The target is acylphosphatase from Pasteurellaceae.

Target sequence: MQKSEFRVWGLVQGVGFRFSTWRKANELGLCGYVRNQADGSVYIIACGEENALNLFRQWLQTGPRNAKVTRVIEQPYHINRAFTGFQVER

Starting antibody Fv, with each chain numbered sequentially (H: heavy, L: light, target residues unprefixed): VH: QVQLVQSGGGVVQPGRSLKLSCLASGYTLTYGLLNWVKQRPGRGLEWIGRIITFNGNTHYNQDFKDRFTISRDKSKNTLYLQMNSLRPEDTAVYYCARRDYDDTGDWGQGTLVTVSS VL: DIQMTQSPSTLSASVGDRVTITCKASENGSFFLSWYQQKPGKAPKLLIYGDDVLATGVPSRFSGSGSGTDFTLTISSLQPDDFATYYCGQEGAFSWTFGQGTKVEVK

A model of the two together, with the target as the first chain:
């Protein structure tokens, strides 16, 4: 189990990005959550197998068809927090 | 390009088994949430269950979990529904459906299963 | 488990009418709502996903709205091609639940 946090910038709010992130995470069997940030970015915590996280990381560089991702910052997530599935903040 | 082509339906007697197939075309079943959905004649949609193709994990509607099994064969690019101990109320059209991270929602054409004595 | 209650079950309308269909979730949760159109003998077709995002190729007269537990599909000016049955679908992490359907008929 590896854990990472991501911050994603670009045209990423109001374009279905949280929906697509949530579905991609579910397809990869990842846990964590996604939310919009006040500065227009999207914040993500993703936890799971290393190969699943690698695929997720690659997908975040482009995102869904309607988004325009300009920057992705990833950091290891060190907080000992349990997640049940992958959640979306509404 | 992406198509889900279904086969394996037909008329069967109560108590028998049937295996439905859903072939993905123009798409590799490495990733995705692939579902089976039942629709009885003149009725609404009823979710049977799904498989996460990446890791093989399955989730089922509890009404079906004892008799129905979802599987896939990645080398044949095919999703399956194994239906056991069939009953007259299982007479329905069965759909496979893929959900994607994009706005595409692919549904197969449907397969009719008729269970009658 | 989240139950979806869709209303009305049947709706009689004329071409040009504004049509509104509602779905109510039994509880708030981590899910997204989609809307589907189905014509007799055909598979369902995605209209709206992610609560309110129009699917590719779907006419702009269709719109989705709502949040929390209350969701609405609106057809701003009904066309002849829009007489069909409509379903909402709630996708959770471990389940997929449909409303009962709304049949939109010629008045």
């Amino acid at each position: 189990m590896q854990k990472s946090e991501f911050r994603v910038w670009g045209l990423v709010q109001g374009v279905g990005f949280r929906f697509s992130t949530w579905r991609k995470a579910n397809e990869l069997g990842l846990c964590g959550y996604v939310r919009n940030q006040a500065d227009g970015s999207v914040y993500i915590i993703a936890c799971g197998e290393e190969n699943a996280l690698n695929l997720f990381r690659q997908w975040l560089q482009t995102g869904p068809r309607n988004a325009k991702v300009t920057r992705v910052i990833e950091q290891p997530y060190h907080i000992n927090r349990a997640f049940t599935g992958f959640q979306v903040e509404r | 390009q992406v198509q889900l082509v279904q086969s394996g339906g037909g008329v069967v007697q109560p108590g028998r088994s049937l295996k439905l197939s859903c072939l993905a075309s123009g798409y590799t079943l490495t990733y995705g949430l692939l579902n089976w959905v039942k629709q009885r004649p003149g009725r609404g949609l009823e979710w049977i269950g799904r498989i996460i193709t990446f890791n093989g994990n399955t989730h089922y509607n509890q009404d079906f979990k004892d008799r129905f099994t979802i599987s896939r064969d990645k080398s044949k690019n095919t999703l399956y529904l194994q239906m056991n101990s069939l009953r007259p109320e299982d007479t329905a059209v069965y759909y496979c459906a893929r959900r994607d991270y994009d706005d595409t929602g692919d549904w197969g054409q449907g397969t009719l299963v008729t269970v009658s004595s | 488990d989240i139950q979806m209650t869709q209303s009305p079950s049947t709706l009689s309308a004329s071409v040009g009418d504004r049509v509104t269909i509602t779905c109510k979730a039994s509880e708030n949760g981590s899910f997204f709502l989609s809307w589907y159109q189905q014509k007799p003998g055909k598979a369902p077709k995605l209209l709206i996903y992610g609560d309110d995002v129009l699917a590719t190729g779907v006419p702009s007269r269709f719109s989705g709205s709502g949040s929390g537990t209350d969701f609405t599909l609106t057809i701003s000016s009904l066309q002849p091609d829009d007489f069909a049955t409509y379903y909402c679908g709630q996708e959770g992490a471990f389940s997929w639940t449909f409303g009962q359907g709304t049949k939109v008929e010629v008045k």

All structures and outcomes here are model predictions, untested by experiment.

## Design 1

The first design combines H:G32S, H:L33M, H:R99K and L:T56P. Originally, H:L33 rests against N26 and E27, and H:R99 lies against the like-charged R23, hydrogen bonding to it through its own backbone. H:G32 only grazes E27, as L:T56 does R65.

On a first look, predicted binding seems unchanged, so the starting antibody remains the working design. The methionine contacts R23 instead, while the lysine loses the hydrogen bond and keeps a positive charge beside R23. Gains and losses may cancel.

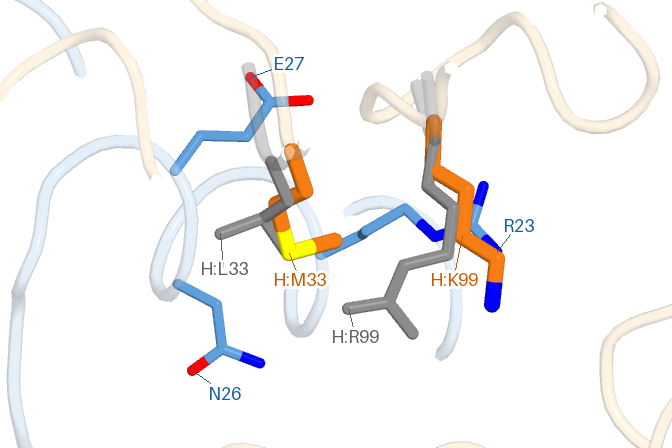
H:R99K and H:L33M near R23, N26 and E27, with old side chains gray, new ones orange and target residues blue. Dashes in these pictures mark polar contacts in a single prediction; some don't hold up in repeat predictions, and the text doesn't count them.

## Design 2

L:V53F and L:A93S alter two light-chain loops. L:V53 has no stable contact, and L:A93 only brushes W22 and N26.

Per the model, binding moves upward, and both substitutions enter the working design. The phenylalanine reaches G14, V15 and G16, while the serine hydrogen bonds to N26 and the F86 backbone. Both plausibly put underused positions to work, although their contributions cannot be separated.

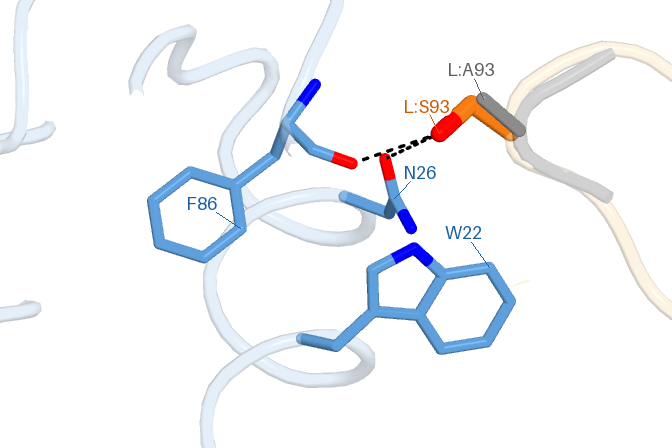
L:A93S with W22, N26 and F86.

## Design 3

H:F54G is paired with H:D100E. H:F54, in CDR-H2, sits against the helical residues L28, A52 and L55, while H:D100 has marginal contact with R23.

The predicted effect is unfavorable, and the pair is dropped. Glycine leaves the hydrophobic patch uncovered, and glutamate brings a negative charge close to E27. Either lost burial or charge repulsion could account for the decline.

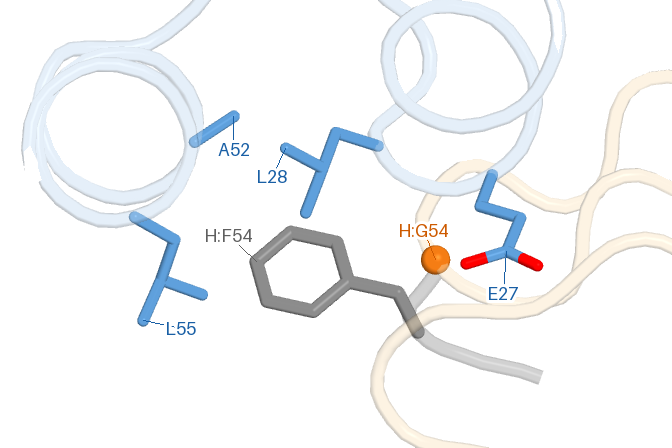
H:F54G with L28, A52 and L55.

## Design 4

L:E91M replaces a CDR-L3 glutamate that lies against W22 and forms a salt bridge with R23.

The model's call is worse binding, so glutamate stays. The variant cannot be placed reliably on the target, leaving its contacts unknown. Methionine is uncharged, however, so loss of the salt bridge is a reasonable explanation.

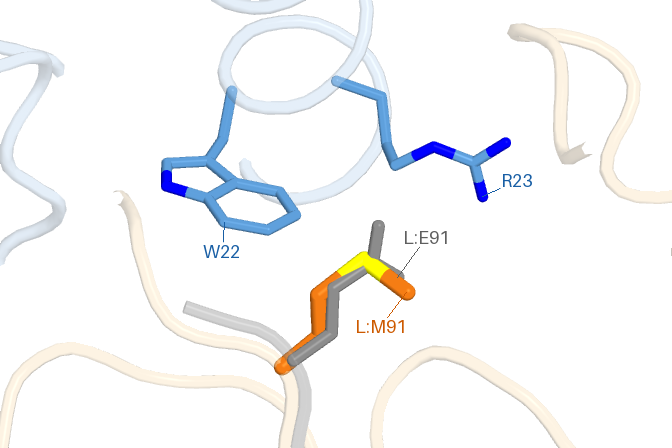
L:E91M with W22 and R23.

## Design 5

H:F54Y adds a hydroxyl to the ring that covers L28, A52 and L55.

As a result, predicted affinity increases, and tyrosine is carried forward. The ring retains its nonpolar contacts and gains a hydrogen bond to E49. Tyrosine probably suits this site because the hydrophobic patch has a polar rim within reach of the hydroxyl.

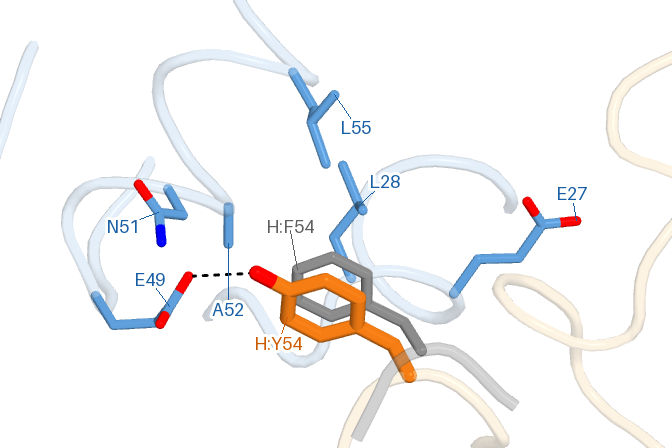
H:F54Y with L28, E49, A52 and L55.

## Design 6

H:D100S replaces a CDR-H3 aspartate whose backbone, in the current structure, hydrogen bonds to R23.

Modelled binding appears to benefit, and serine joins the working design. It hydrogen bonds to E27, and neighboring H:Y101 settles against R23 and K24. A small, neutral hydroxyl is probably a better neighbor for E27 than another carboxylate.

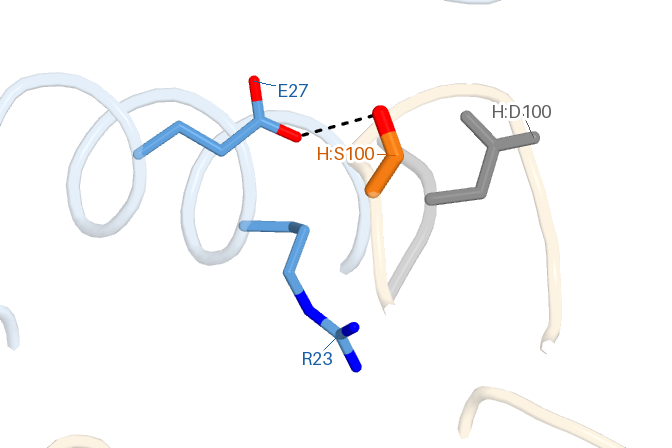
H:D100S with R23 and E27.

## Design 7

H:L34M changes a CDR-H1 residue that makes no lasting contact with the target.

Computed binding moves neither up nor down, and leucine is retained. Methionine also stays off the target. Some contacts disappear elsewhere, including that of H:L33 with R23, without an evident cost.

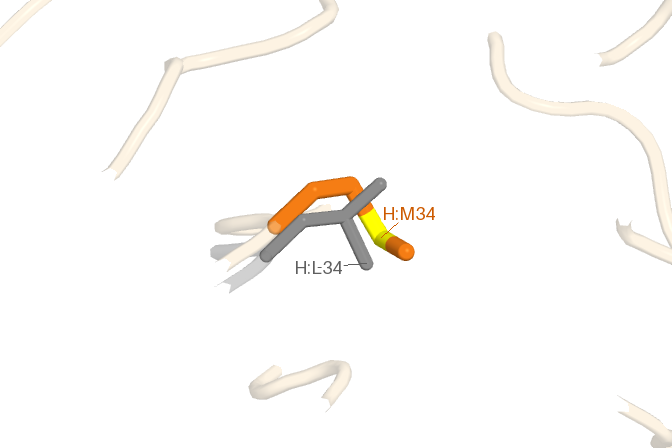
H:L34M, with no target residue near enough to draw.

## Design 8

H:Y54W enlarges the aromatic residue that covers L28, A52 and L55 and currently hydrogen bonds to N51.

The predicted effect is strongly unfavorable, so tyrosine stays. Tryptophan keeps L28 and A52 and bonds to the L28 backbone, but loses L55 and N51. The hydrogen bonds from H:S100 to E27 and H:Y101 to S20 also vanish. The larger ring may fit only by displacing other parts of the interface.

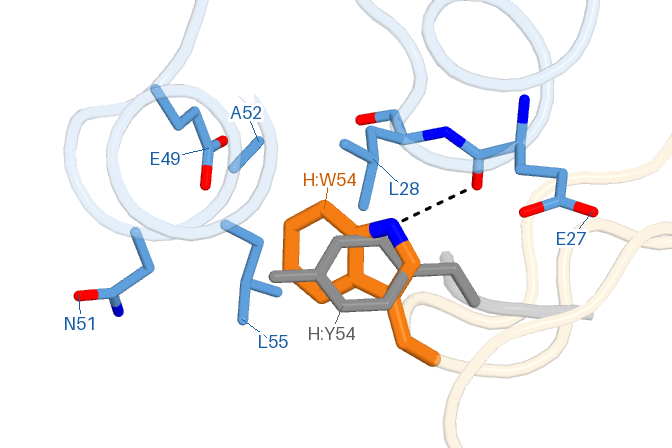
H:Y54W with L28, N51, A52 and L55.

## Design 9

This design combines H:Y31L, H:R99L, H:Y101T and L:F31Y. H:Y31 contacts L28 and L55, and H:R99 lies against R23. H:Y101 touches R23, K24 and W59, with its backbone bonded to S20. The L:F31 backbone bonds to R90.

The model's verdict is better binding, and all four are kept. H:L99 contacts R23 without a like charge. H:T101 retains K24 and W59 and hydrogen bonds to E27 through both side chain and backbone, while H:S100 trades E27 for a backbone bond to R23. H:L31 makes only glancing contacts, and L:Y31 preserves the R90 bond. Reduced repulsion and the new E27 bonds are plausible causes, but no substitution is tested alone.

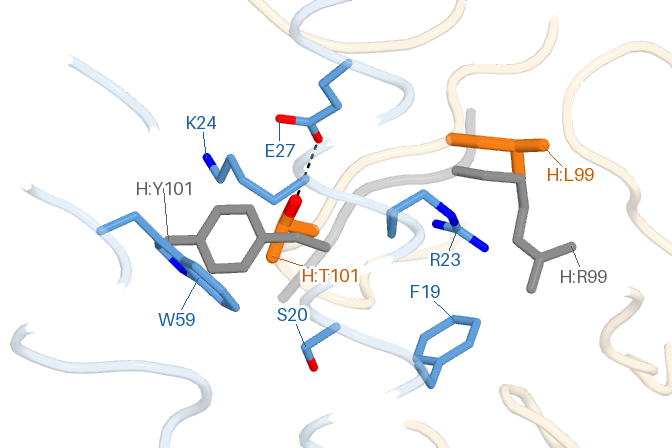
H:Y101T and H:R99L with R23, K24, E27 and W59.

## Design 10

H:T53I and H:T104P replace threonines in CDR-H2 and CDR-H3, neither of which consistently touches the target.

With these changes, predicted affinity rises, and both are adopted. Isoleucine makes no stable contact and proline only skims R23, although H:T101 gains a hydrogen bond to the K24 backbone. Direct contacts explain little here, so an effect on loop shape is possible.

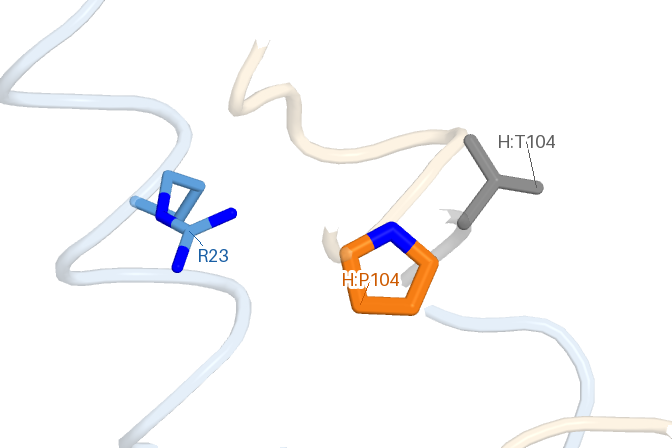
H:T104P near R23, with the old binder laid onto the new pose.

## Design 11

L:D51R reverses the charge of a CDR-L2 residue that forms a salt bridge with R90.

The substitution seems to hurt modelled binding and is discarded. Arginine finds no steady partner on the target. The likely cost is the lost attraction to R90, perhaps compounded by repulsion between positive charges.

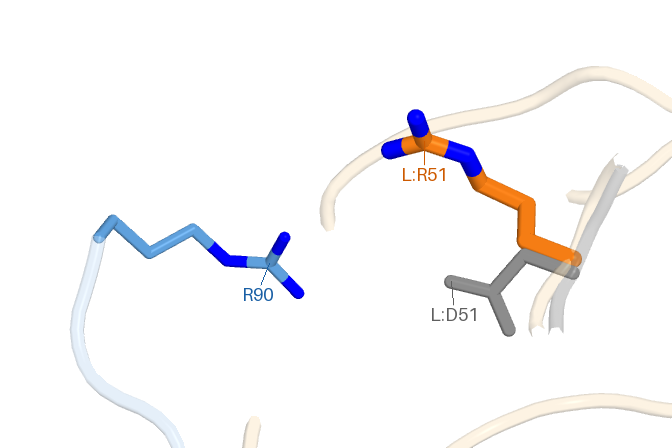
L:D51R with R90.

## Design 12

L:S30G removes a CDR-L1 side chain that touches Q87 and hydrogen bonds to the V88 backbone.

According to the model, binding stays about level, and the working design keeps serine. Glycine gives up those contacts, and the bond from L:S93 to N26 is also lost. These interactions may contribute little net energy, as is common when water can replace a polar partner.

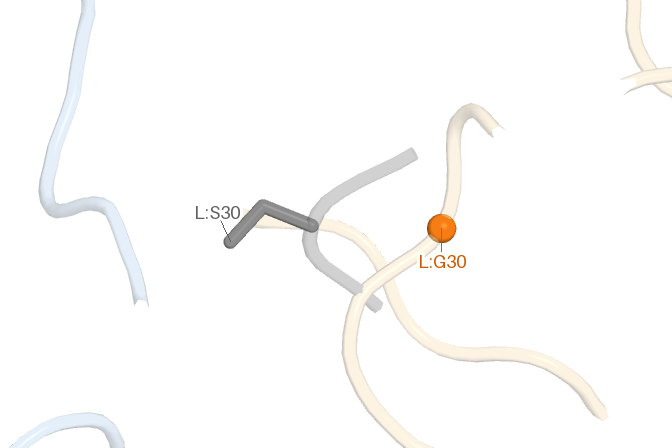
L:S30G, with the old binder laid onto the new pose and no target residue near enough to draw.

## Design 13

H:Y54R accompanies L:F32A. H:Y54 covers L28, A52 and L55 and bonds to E49, N51 and the A52 backbone. L:F32 nestles among F19, W22, V88 and R90.

The computed effect is strongly unfavorable, and neither is kept. Arginine forms a salt bridge with E49 but loses L55 and the bonds to N51 and A52. Alanine reaches only F19 and W22. The new charge pair apparently cannot offset poorer packing, though the share of each site is unknown.

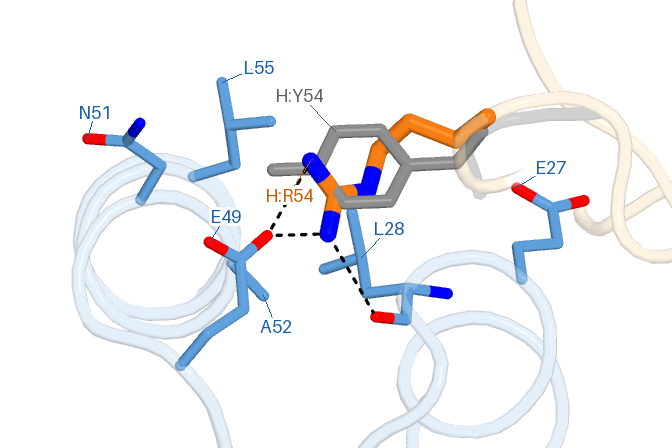
H:Y54R with L28, E49, A52 and L55.

## Design 14

H:T101L is combined with L:S30Y. H:T101 contacts K24 and W59 and hydrogen bonds to E27 and the K24 backbone. L:S30 engages Q87 and the V88 backbone.

The model judges binding worse, so the working design stands. Leucine touches S20 and W59 and keeps its backbone bond to E27, but has no hydroxyl to offer. Tyrosine rests against V88 and E89 without a hydrogen bond. Since L:S30 was dispensable in design 12, loss of the threonine hydroxyl is a likely cause, although tyrosine's bulk may also matter.

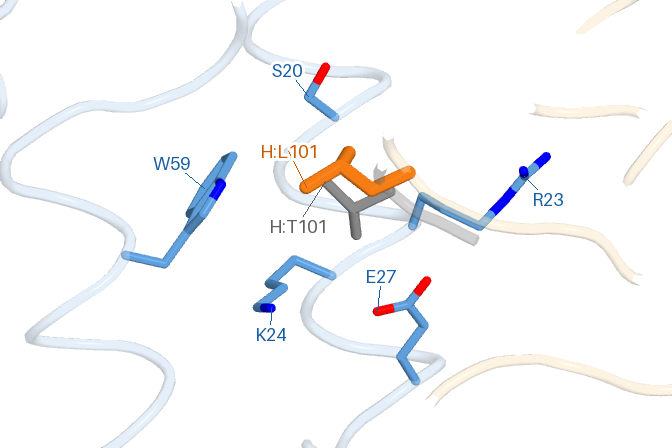
H:T101L with S20, K24, E27 and W59.

## Design 15

H:I52V and L:F32L shrink two hydrophobic side chains. H:I52 leans on E27, while L:F32 contacts F19, W22, V88 and R90.

Predicted affinity decreases as a result, and both are set aside. Valine scarcely reaches N26 and E27, and leucine loses R90. Despite some new contacts elsewhere, one or both smaller residues probably fill their sites less well.

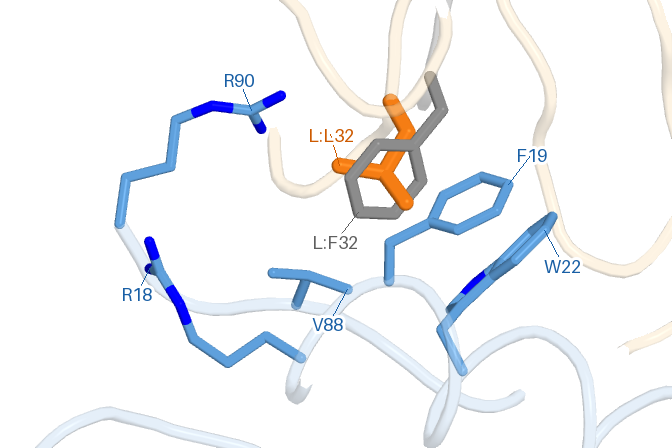
L:F32L with F19, W22, V88 and R90.

## Design 16

H:I52K is paired with L:F94Y. H:I52 contacts E27, and L:F94 lies over the loop residues T84 and G85.

The pair appears to weaken predicted binding and is not retained. Lysine contacts N26 and bonds to its backbone, forming no salt bridge with E27. Tyrosine only grazes G85, and L:S93 loses its bond to the F86 backbone. Added polarity may disturb close packing at either site.

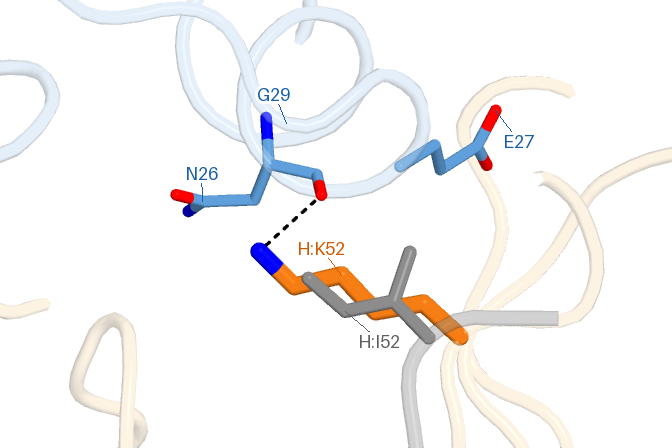
H:I52K with N26, E27 and G29.

## Design 17

H:Y54L comes with L:F32Y. H:Y54 spans L28, A52 and L55 and bonds to their polar rim, while L:F32 meets F19, W22, V88 and R90.

Relative to the working design, modelled binding hardly moves, so neither is adopted. Leucine holds L28 and L55 without hydrogen bonds, tyrosine preserves the contacts of L:F32, and L:S30 gains a bond to Q87. Hydrophobic coverage may be the main requirement at H:54, or a light-chain gain may mask a heavy-chain loss.

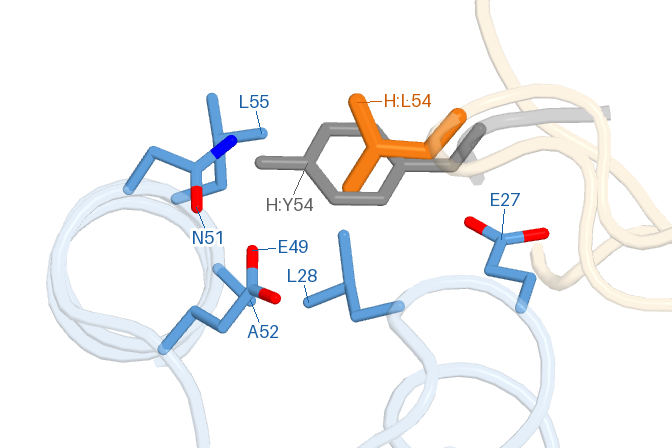
H:Y54L with L28, E49, A52 and L55.

## Design 18

L:Y31R replaces a CDR-L1 residue that hydrogen bonds to R90 through its backbone.

The model's call is no appreciable difference, and tyrosine stays. Arginine makes the same bond, although L:S93 loses its link to N26. A contact made by the backbone probably leaves the side chain free to vary.

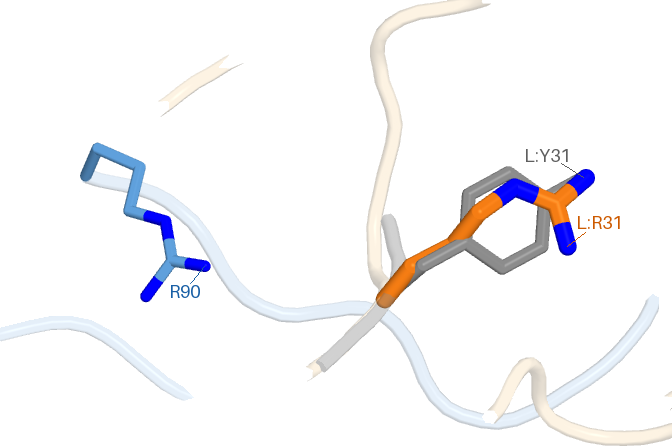
L:Y31R with R90.

## The final design

The best overall is design 10, which has a confidently modelled interface and is predicted to bind far better than the starting antibody. It carries H:Y31L, H:T53I, H:F54Y, H:R99L, H:D100S, H:Y101T, H:T104P, L:F31Y, L:V53F and L:A93S.

Final sequence: VH: QVQLVQSGGGVVQPGRSLKLSCLASGYTLTLGLLNWVKQRPGRGLEWIGRIIIYNGNTHYNQDFKDRFTISRDKSKNTLYLQMNSLRPEDTAVYYCARLSTDDPGDWGQGTLVTVSS VL: DIQMTQSPSTLSASVGDRVTITCKASENGSYFLSWYQQKPGKAPKLLIYGDDFLATGVPSRFSGSGSGTDFTLTISSLQPDDFATYYCGQEGSFSWTFGQGTKVEVK

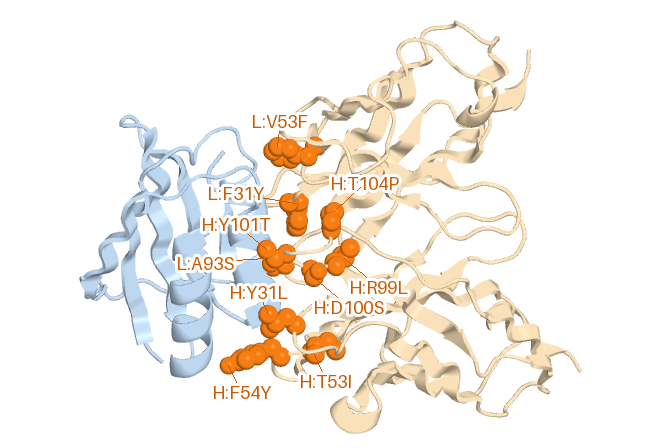
The final complex, with the target pale blue, the binder pale orange and side chains that differ from the start as orange spheres.

## What the target wants

The predictions favor a side chain at H:54 that covers both L28 and L55, preferably tyrosine, which also reaches E49 and N51. They favor acidic residues at L:91 and L:51, opposite R23 and R90, and small hydroxyl-bearing residues at H:100 and H:101 near E27.

Support for H:T101 comes only from combined substitutions. The same caution applies to an aromatic ring at L:32 against F19, W22, V88 and R90, isoleucine at H:52, phenylalanines at L:53 and L:94, serine at L:93, and an uncharged residue at H:99. H:34, L:30 and L:31 each tolerate at least one alternative.

The predictions argue against tryptophan at H:54 and against giving up either salt bridge. Less directly, they disfavor glycine or arginine at H:54, smaller side chains at H:52 and L:32, and like charges beside R23 or E27.